# Minibinder variants against a methylated-DNA--protein-cysteine methyltransferase

An arginine on a target helix stood out at this site, lying near an isoleucine, a glutamate and an arginine of the starting 80-residue minibinder. The target was methylated-DNA--protein-cysteine methyltransferase from Gammaproteobacteria, possibly a single domain of it. All structures and binding effects here were computed and would take experiments to confirm.

Target sequence: MSEAAQQFYAVIQGIPEGRLCSYGDIARLAGLPGQARRVGKLLSQTPSDTKLPWFRVINAQGKISFPIGSDGYQRQLDALIQEGSADVSGKIYWRQRRWP

Starting binder: SDEDLAAVFAELFRILEREFPGFSRIMSREEADNAFAIQQSIMADEVARGGDPREFVERWVAENREFIQEVIDEARKARQ

The two are predicted to dock like this:
Amino acid sequence: MSEAAQQFYAVIQGIPEGRLCSYGDIARLAGLPGQARRVGKLLSQTPSDTKLPWFRVINAQGKISFPIGSDGYQRQLDALIQEGSADVSGKIYWRQRRWP
Amino acid sequence: SDEDLAAVFAELFRILEREFPGFSRIMSREEADNAFAIQQSIMADEVARGGDPREFVERWVAENREFIQEVIDEARKARQ
Repeated sequence: MSEAAQQFYAVIQGIPEGRLCSYGDIARLAGLPGQARRVGKLLSQTPSDTKLPWFRVINAQGKISFPIGSDGYQRQLDALIQEGSADVSGKIYWRQRRWP
Repeated sequence: SDEDLAAVFAELFRILEREFPGFSRIMSREEADNAFAIQQSIMADEVARGGDPREFVERWVAENREFIQEVIDEARKARQ
């Protein structure tokens, strides 16, 4: 695992319960601003890692990246609802919960 | 924006068919949209800040050929 991947993992692991980051936020917090694409690739390659709070990472517009109606969308939305970061209508409390 | 995402998606599907001949026979538009959702979302954000969707997609495809091939191979297996 590269140094950058280790840094991205550490930042993602540190997102507090009930808080959210964009892919760009993860890159910036890791000291690698402008590398949102690498964060996205990392998350695309580790969807089965249940210990990493991958669901706390969303796009810069405050929305889940997966299409509405897809399994990926619903899995992430359900996790966010469980933490109080979204409601059942699909509203995500991005402004209120963006970390830090 | 929705317009930026649509532009990225259109370019991605077109370039994948060019770079991976037969792609559209293996993966539908909906399947591709799901499989590359995160990447499309990040590229759409980049386009929103000023850029050409074609250039971003071409660069991403060139840099991620192994990942894309893995996705195509999994979809091909699912059709067998």

Each variant was built on, and compared with, the best design so far, called the incumbent. All mutations were in the binder.

## The middle of helix 2

After Q39E, the predicted affinity for the target was much lower. Binder Q39 had donated or accepted a hydrogen bond at target S44, while the variant gave no reliable model of the complex. Glutamate has a similar shape, so the added charge or the lost amide donor was probably responsible.

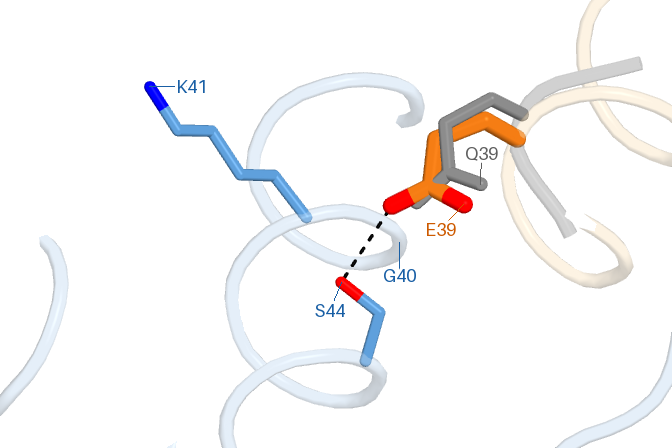
Q39E beside target G40, K41 and S44, with the old side chain gray, the new one orange and target residues blue. The close-ups each come from a single predicted structure, whose polar contacts are dashed; the text counts only contacts that most of the models share.

Applied to the incumbent, I42F was predicted to disfavor binding. Binder I42 had rested against target Y23, A36 and the arginine, R37. With phenylalanine the binder's placement became uncertain, leaving no contacts to explain the loss.

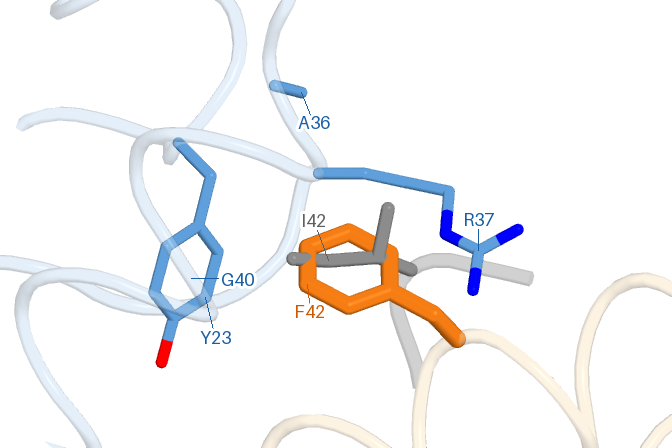
I42F with target Y23, A36, R37 and G40.

## Helix 1 and helix 3

F9S presumably made the binder far superior to the incumbent, and it was carried forward. Neither residue at this helix 1 position made steady contact with the target. Elsewhere, binder E46 stopped packing against target R37 but kept its salt bridge. The contacts did not explain the gain, though removing a bulky ring may have changed how the binder's helices settled together.

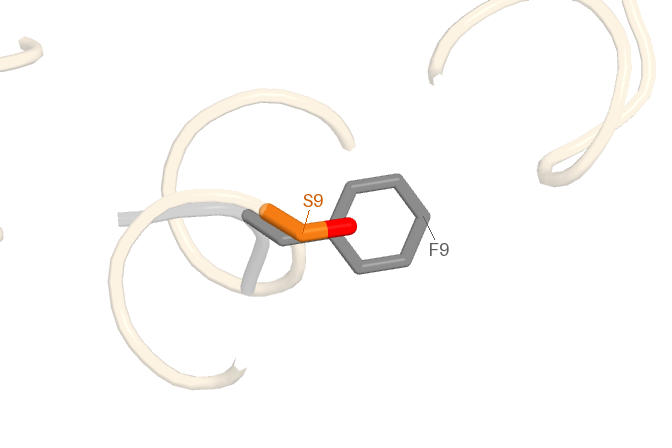
F9S, with no target residue close enough to draw.

The F67L variant looked like a much worse binder than the incumbent in the predictions. On helix 3, binder F67 had lain across target K41, S44 and Q45, whereas leucine reached only Q45, suggesting that it covered too little of this surface. At target R37, binder W60 lost its packing and binder E46 regained its own.

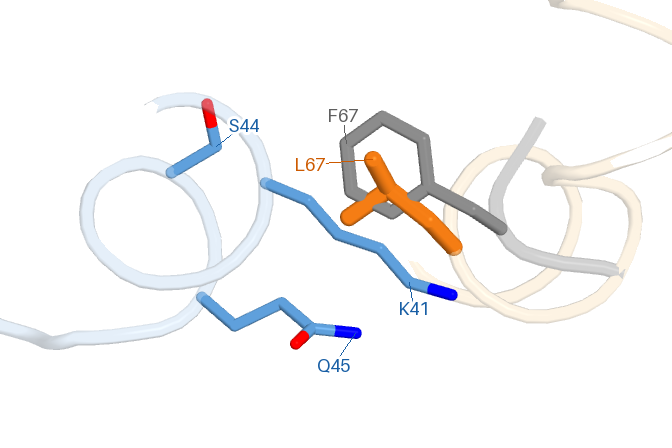
F67L with target K41, S44 and Q45.

## Along the target helix from R37 to Q45

After E46D, the computed affinity was much lower. Aspartate on helix 2 preserved the salt bridge to target R37, but binder W60 no longer packed against that arginine. The shorter acid may have held the charge pair in a geometry that suited its neighbors less well.

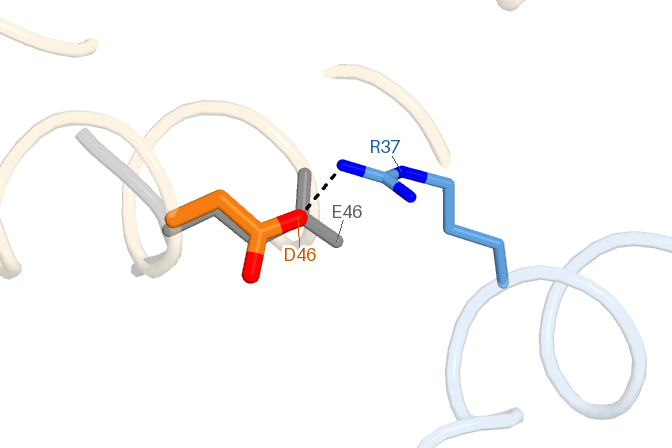
E46D with target R37.

E46Q strongly disfavored binding in the predictions. Glutamine kept glutamate's length but lacked the charge for a salt bridge to target R37, and no dependable complex emerged. Together with the aspartate result, this suggested that binder position 46 needed both charge and reach.

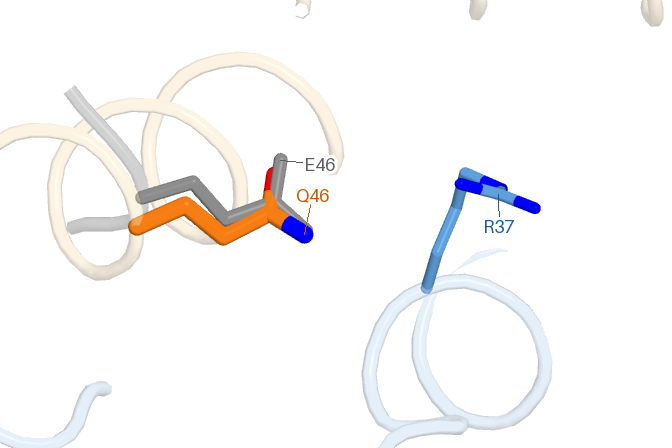
E46Q with target R37.

F67R presumably left the binder far inferior to the incumbent. The ring that had covered target K41, S44 and Q45 gave way to a flexible cation, and the binder could not be placed with confidence. Repulsion from target K41 was a plausible cause.

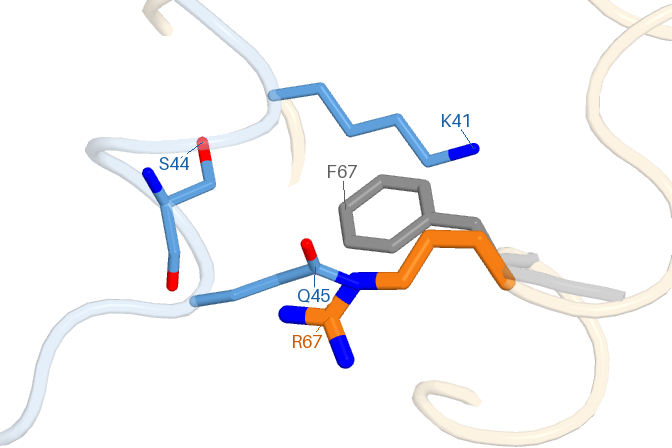
F67R laid onto the earlier design's pose, with target K41, S44 and Q45.

The I38V variant was modelled as a much worse binder than the incumbent. Binder I38, on helix 2, had nestled against target Y23, G40 and F66, but valine yielded no trustworthy arrangement. Valine is only one carbon smaller, so a close fit over the target's glycine probably mattered.

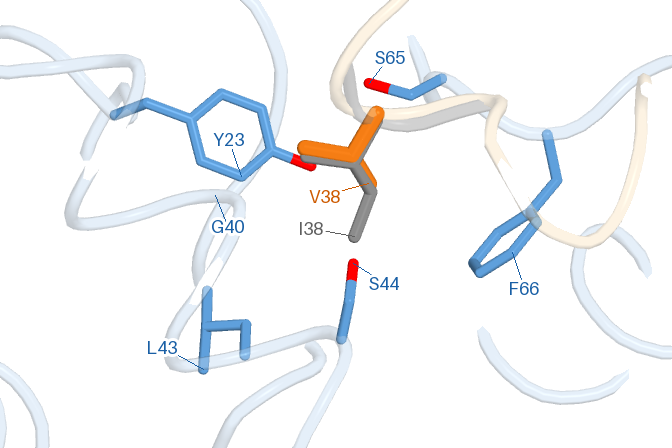
I38V with nearby target residues, including Y23, G40 and F66.

## Helix 3 opposite target R37 and K41

After F56V, the predicted affinity was higher, and the mutation joined F9S in the incumbent. Binder F56 had only grazed target R37, whereas V56 was linked to it by a backbone hydrogen bond. Binder E63 also gained a salt bridge to R37. Valine's side chain cannot form hydrogen bonds, so it probably helped by giving the arginine room to approach helix 3.

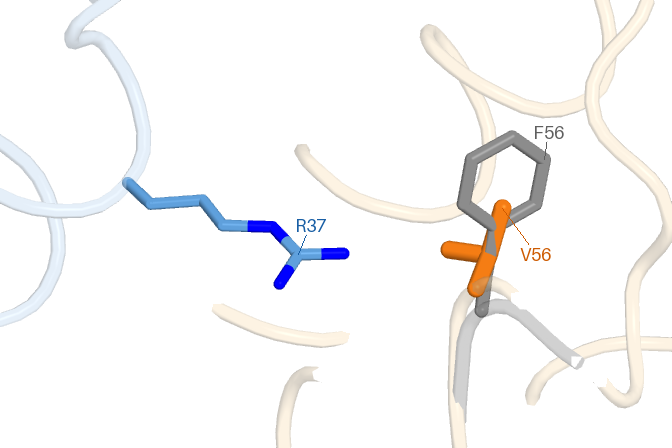
F56V with target R37.

Applied to this incumbent, F67D was computed to be roughly binding-neutral and was not kept. Aspartate exchanged the ring's packing on target K41, S44 and Q45 for a salt bridge to K41, while binder N64 lost its hydrogen bond to that lysine. The charge pair may have offered compensation that leucine and arginine could not, although those were tested before F56V.

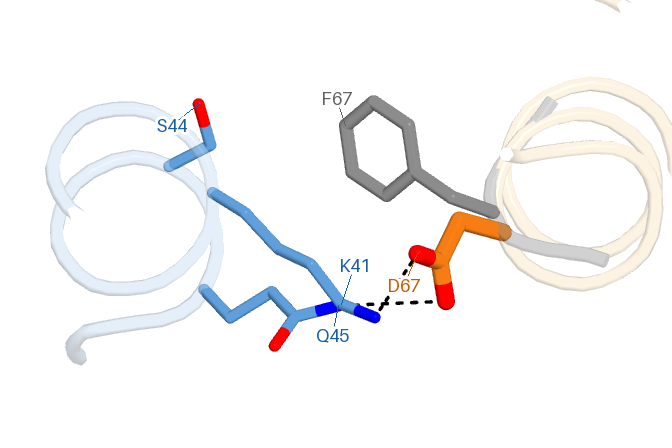
F67D with target K41, S44 and Q45.

## The patch around target Y23

I38R was expected to make the binder far inferior to the incumbent. Isoleucine's packing against target Y23, G40 and F66 gave way to an unresolved binding mode. A long, charged side chain would probably be costly to bury on this largely nonpolar patch.

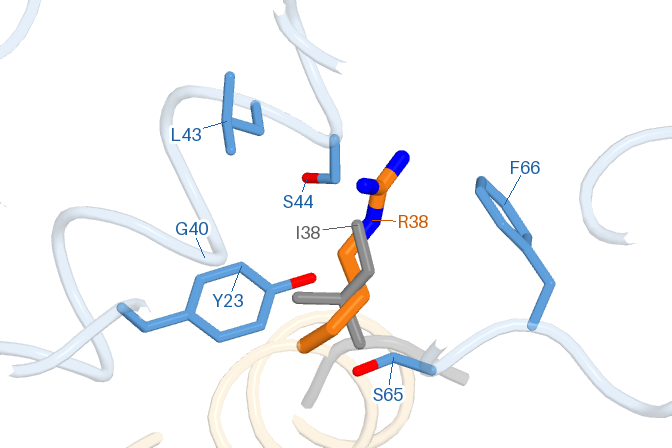
I38R with nearby target residues, including Y23, G40 and F66.

The I38Y variant looked like a much worse binder in the modelling, which found no convincing placement for it. Tyrosine's rigid ring probably did not fit where isoleucine had met target Y23, G40 and F66, even with aromatic neighbors on offer.

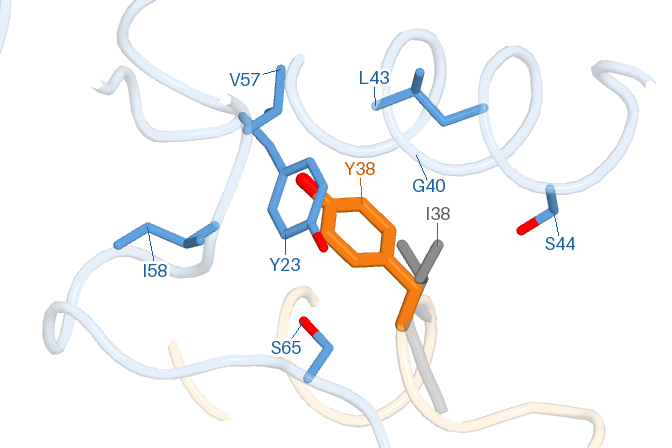
I38Y laid onto the earlier design's pose, with target residues including Y23, G40, V57 and I58.

After I42F, now on the F9S+F56V background, the predicted affinity was about the same, and isoleucine stayed. Phenylalanine likewise packed against target Y23, A36 and R37. Binder N34 and E70 gained hydrogen bonds to target S70 and Q45, respectively, while binder I38 lost its packing on target F66 and binder S41 lost its hydrogen bond and packing with target S65. These shifts may have cancelled out. Given its earlier loss, tolerance for the ring seemed to depend on the rest of the binder.

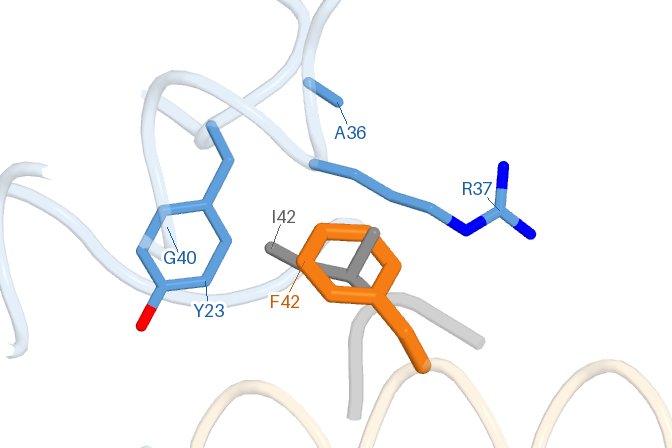
I42F with target Y23, A36, R37 and G40.

## The charges around target R37

Applied to the incumbent, E63Q disfavored binding in the calculations. The salt bridge from helix 3 to target R37 became a hydrogen bond. Since the amide still reached the arginine, the loss probably reflected the missing charge.

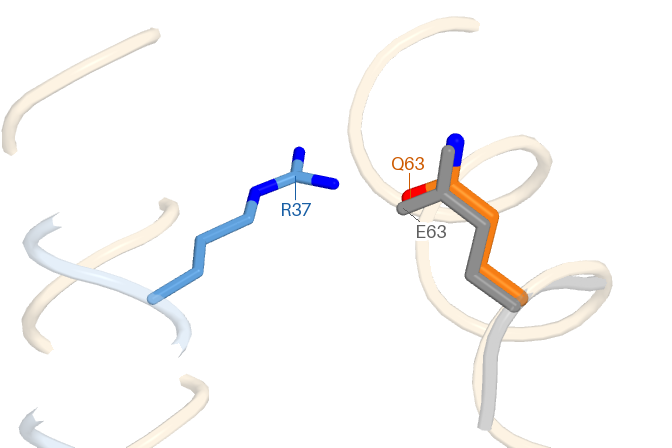
E63Q with target R37.

E46R presumably made the binder far inferior to the incumbent. It replaced the acid paired with target R37 by another arginine, and the modelled complex became unreliable. An attraction had probably turned into a repulsion.

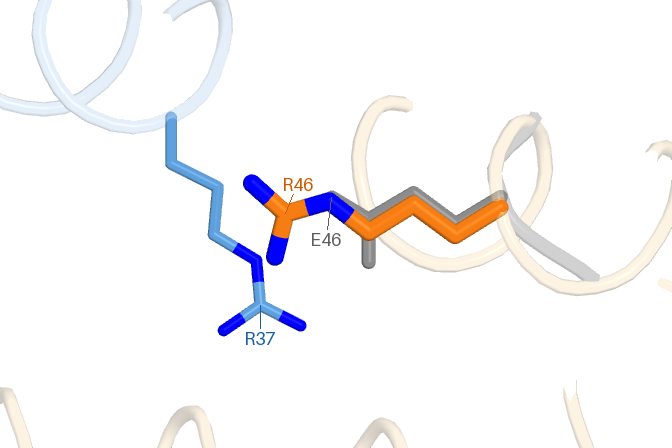
E46R laid onto the earlier design's pose, with target R37.

The R59E variant looked like a better binder than the incumbent in the predictions, and it was carried forward. Binder R59, on helix 3, had held a positive charge near target R37, and glutamate formed a salt bridge there instead. The reversal probably both relieved repulsion and added attraction, alongside binder E46 and E63.

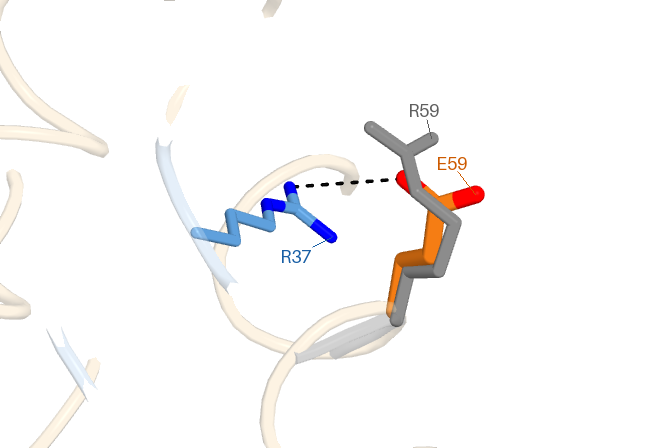
R59E with target R37.

After E46Q, this time with R59E in place, the computed affinity was much lower. Without the salt bridge from binder E46 to target R37, the binder again had no well-defined position. The acids on helix 3 apparently could not stand in for the one on helix 2.

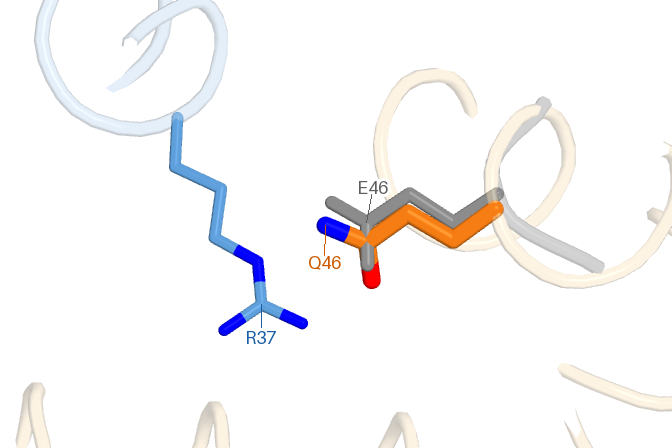
E46Q laid onto the earlier design's pose, with target R37.

## Helix 2 beside the target loops

S41A was predicted to be about binding-neutral and was not adopted. Binder S41 had hydrogen-bonded to target N59 and S65 and packed against S65, while alanine only brushed them. Those bonds may have contributed little overall, as often happens when water can satisfy the same groups.

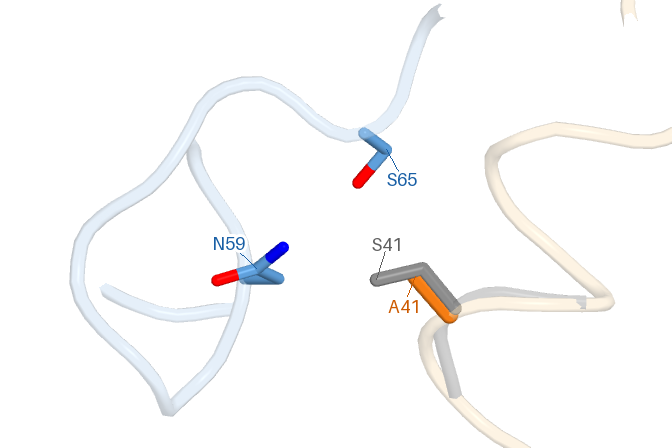
S41A with target N59 and S65.

I38D presumably left the binder far inferior to the incumbent. A short, charged side chain replaced the isoleucine against target Y23, G40 and F66, and no credible complex was obtained. Lost nonpolar packing and the cost of stripping water from a carboxylate probably both contributed.

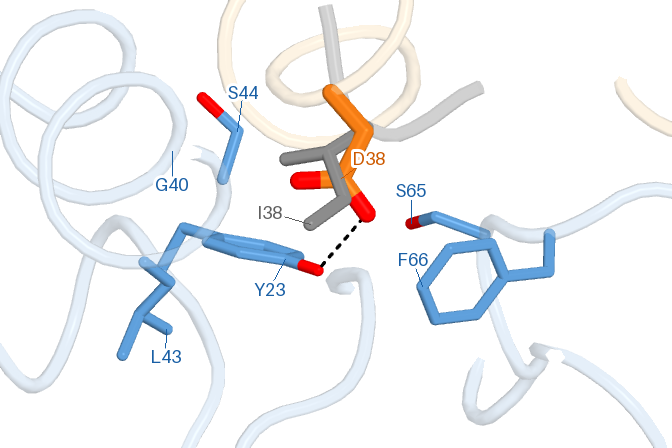
I38D with nearby target residues, including Y23, G40 and F66.

## The whole interface

The best design was F9S+F56V+R59E. It had a confidently modelled interface and was predicted to bind far better than the start.

Final binder: SDEDLAAVSAELFRILEREFPGFSRIMSREEADNAFAIQQSIMADEVARGGDPREVVEEWVAENREFIQEVIDEARKARQ

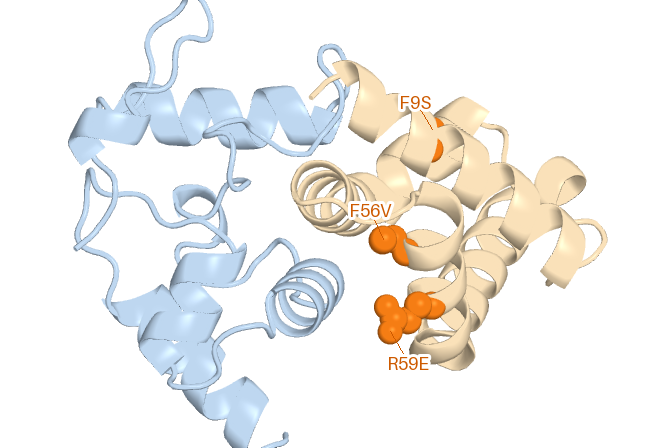
The final complex, with the target pale blue, the binder pale orange and the side chains of F9S+F56V+R59E as orange spheres.

The predictions favored surrounding target R37 with glutamates at binder positions 46, 59 and 63, with binder W60 packed against it. Position 46 tolerated neither shortening nor loss of its negative charge. Valine at binder position 56 and serine at position 9 were preferred to phenylalanine, the latter for reasons the contacts did not reveal.

On the patch around target Y23, the predictions favored isoleucine at binder position 38 over every alternative tried, while position 42 took isoleucine or, in a later background, phenylalanine. Binder position 39 did better with a neutral amide facing target G40 and S44, position 67 needed a broad ring or an acid paired with target K41, and position 41 accepted serine or alanine. The changes to avoid were positive charge near target R37 or K41, glutamate at binder position 39, leucine at 67, and altered size or charge at 38.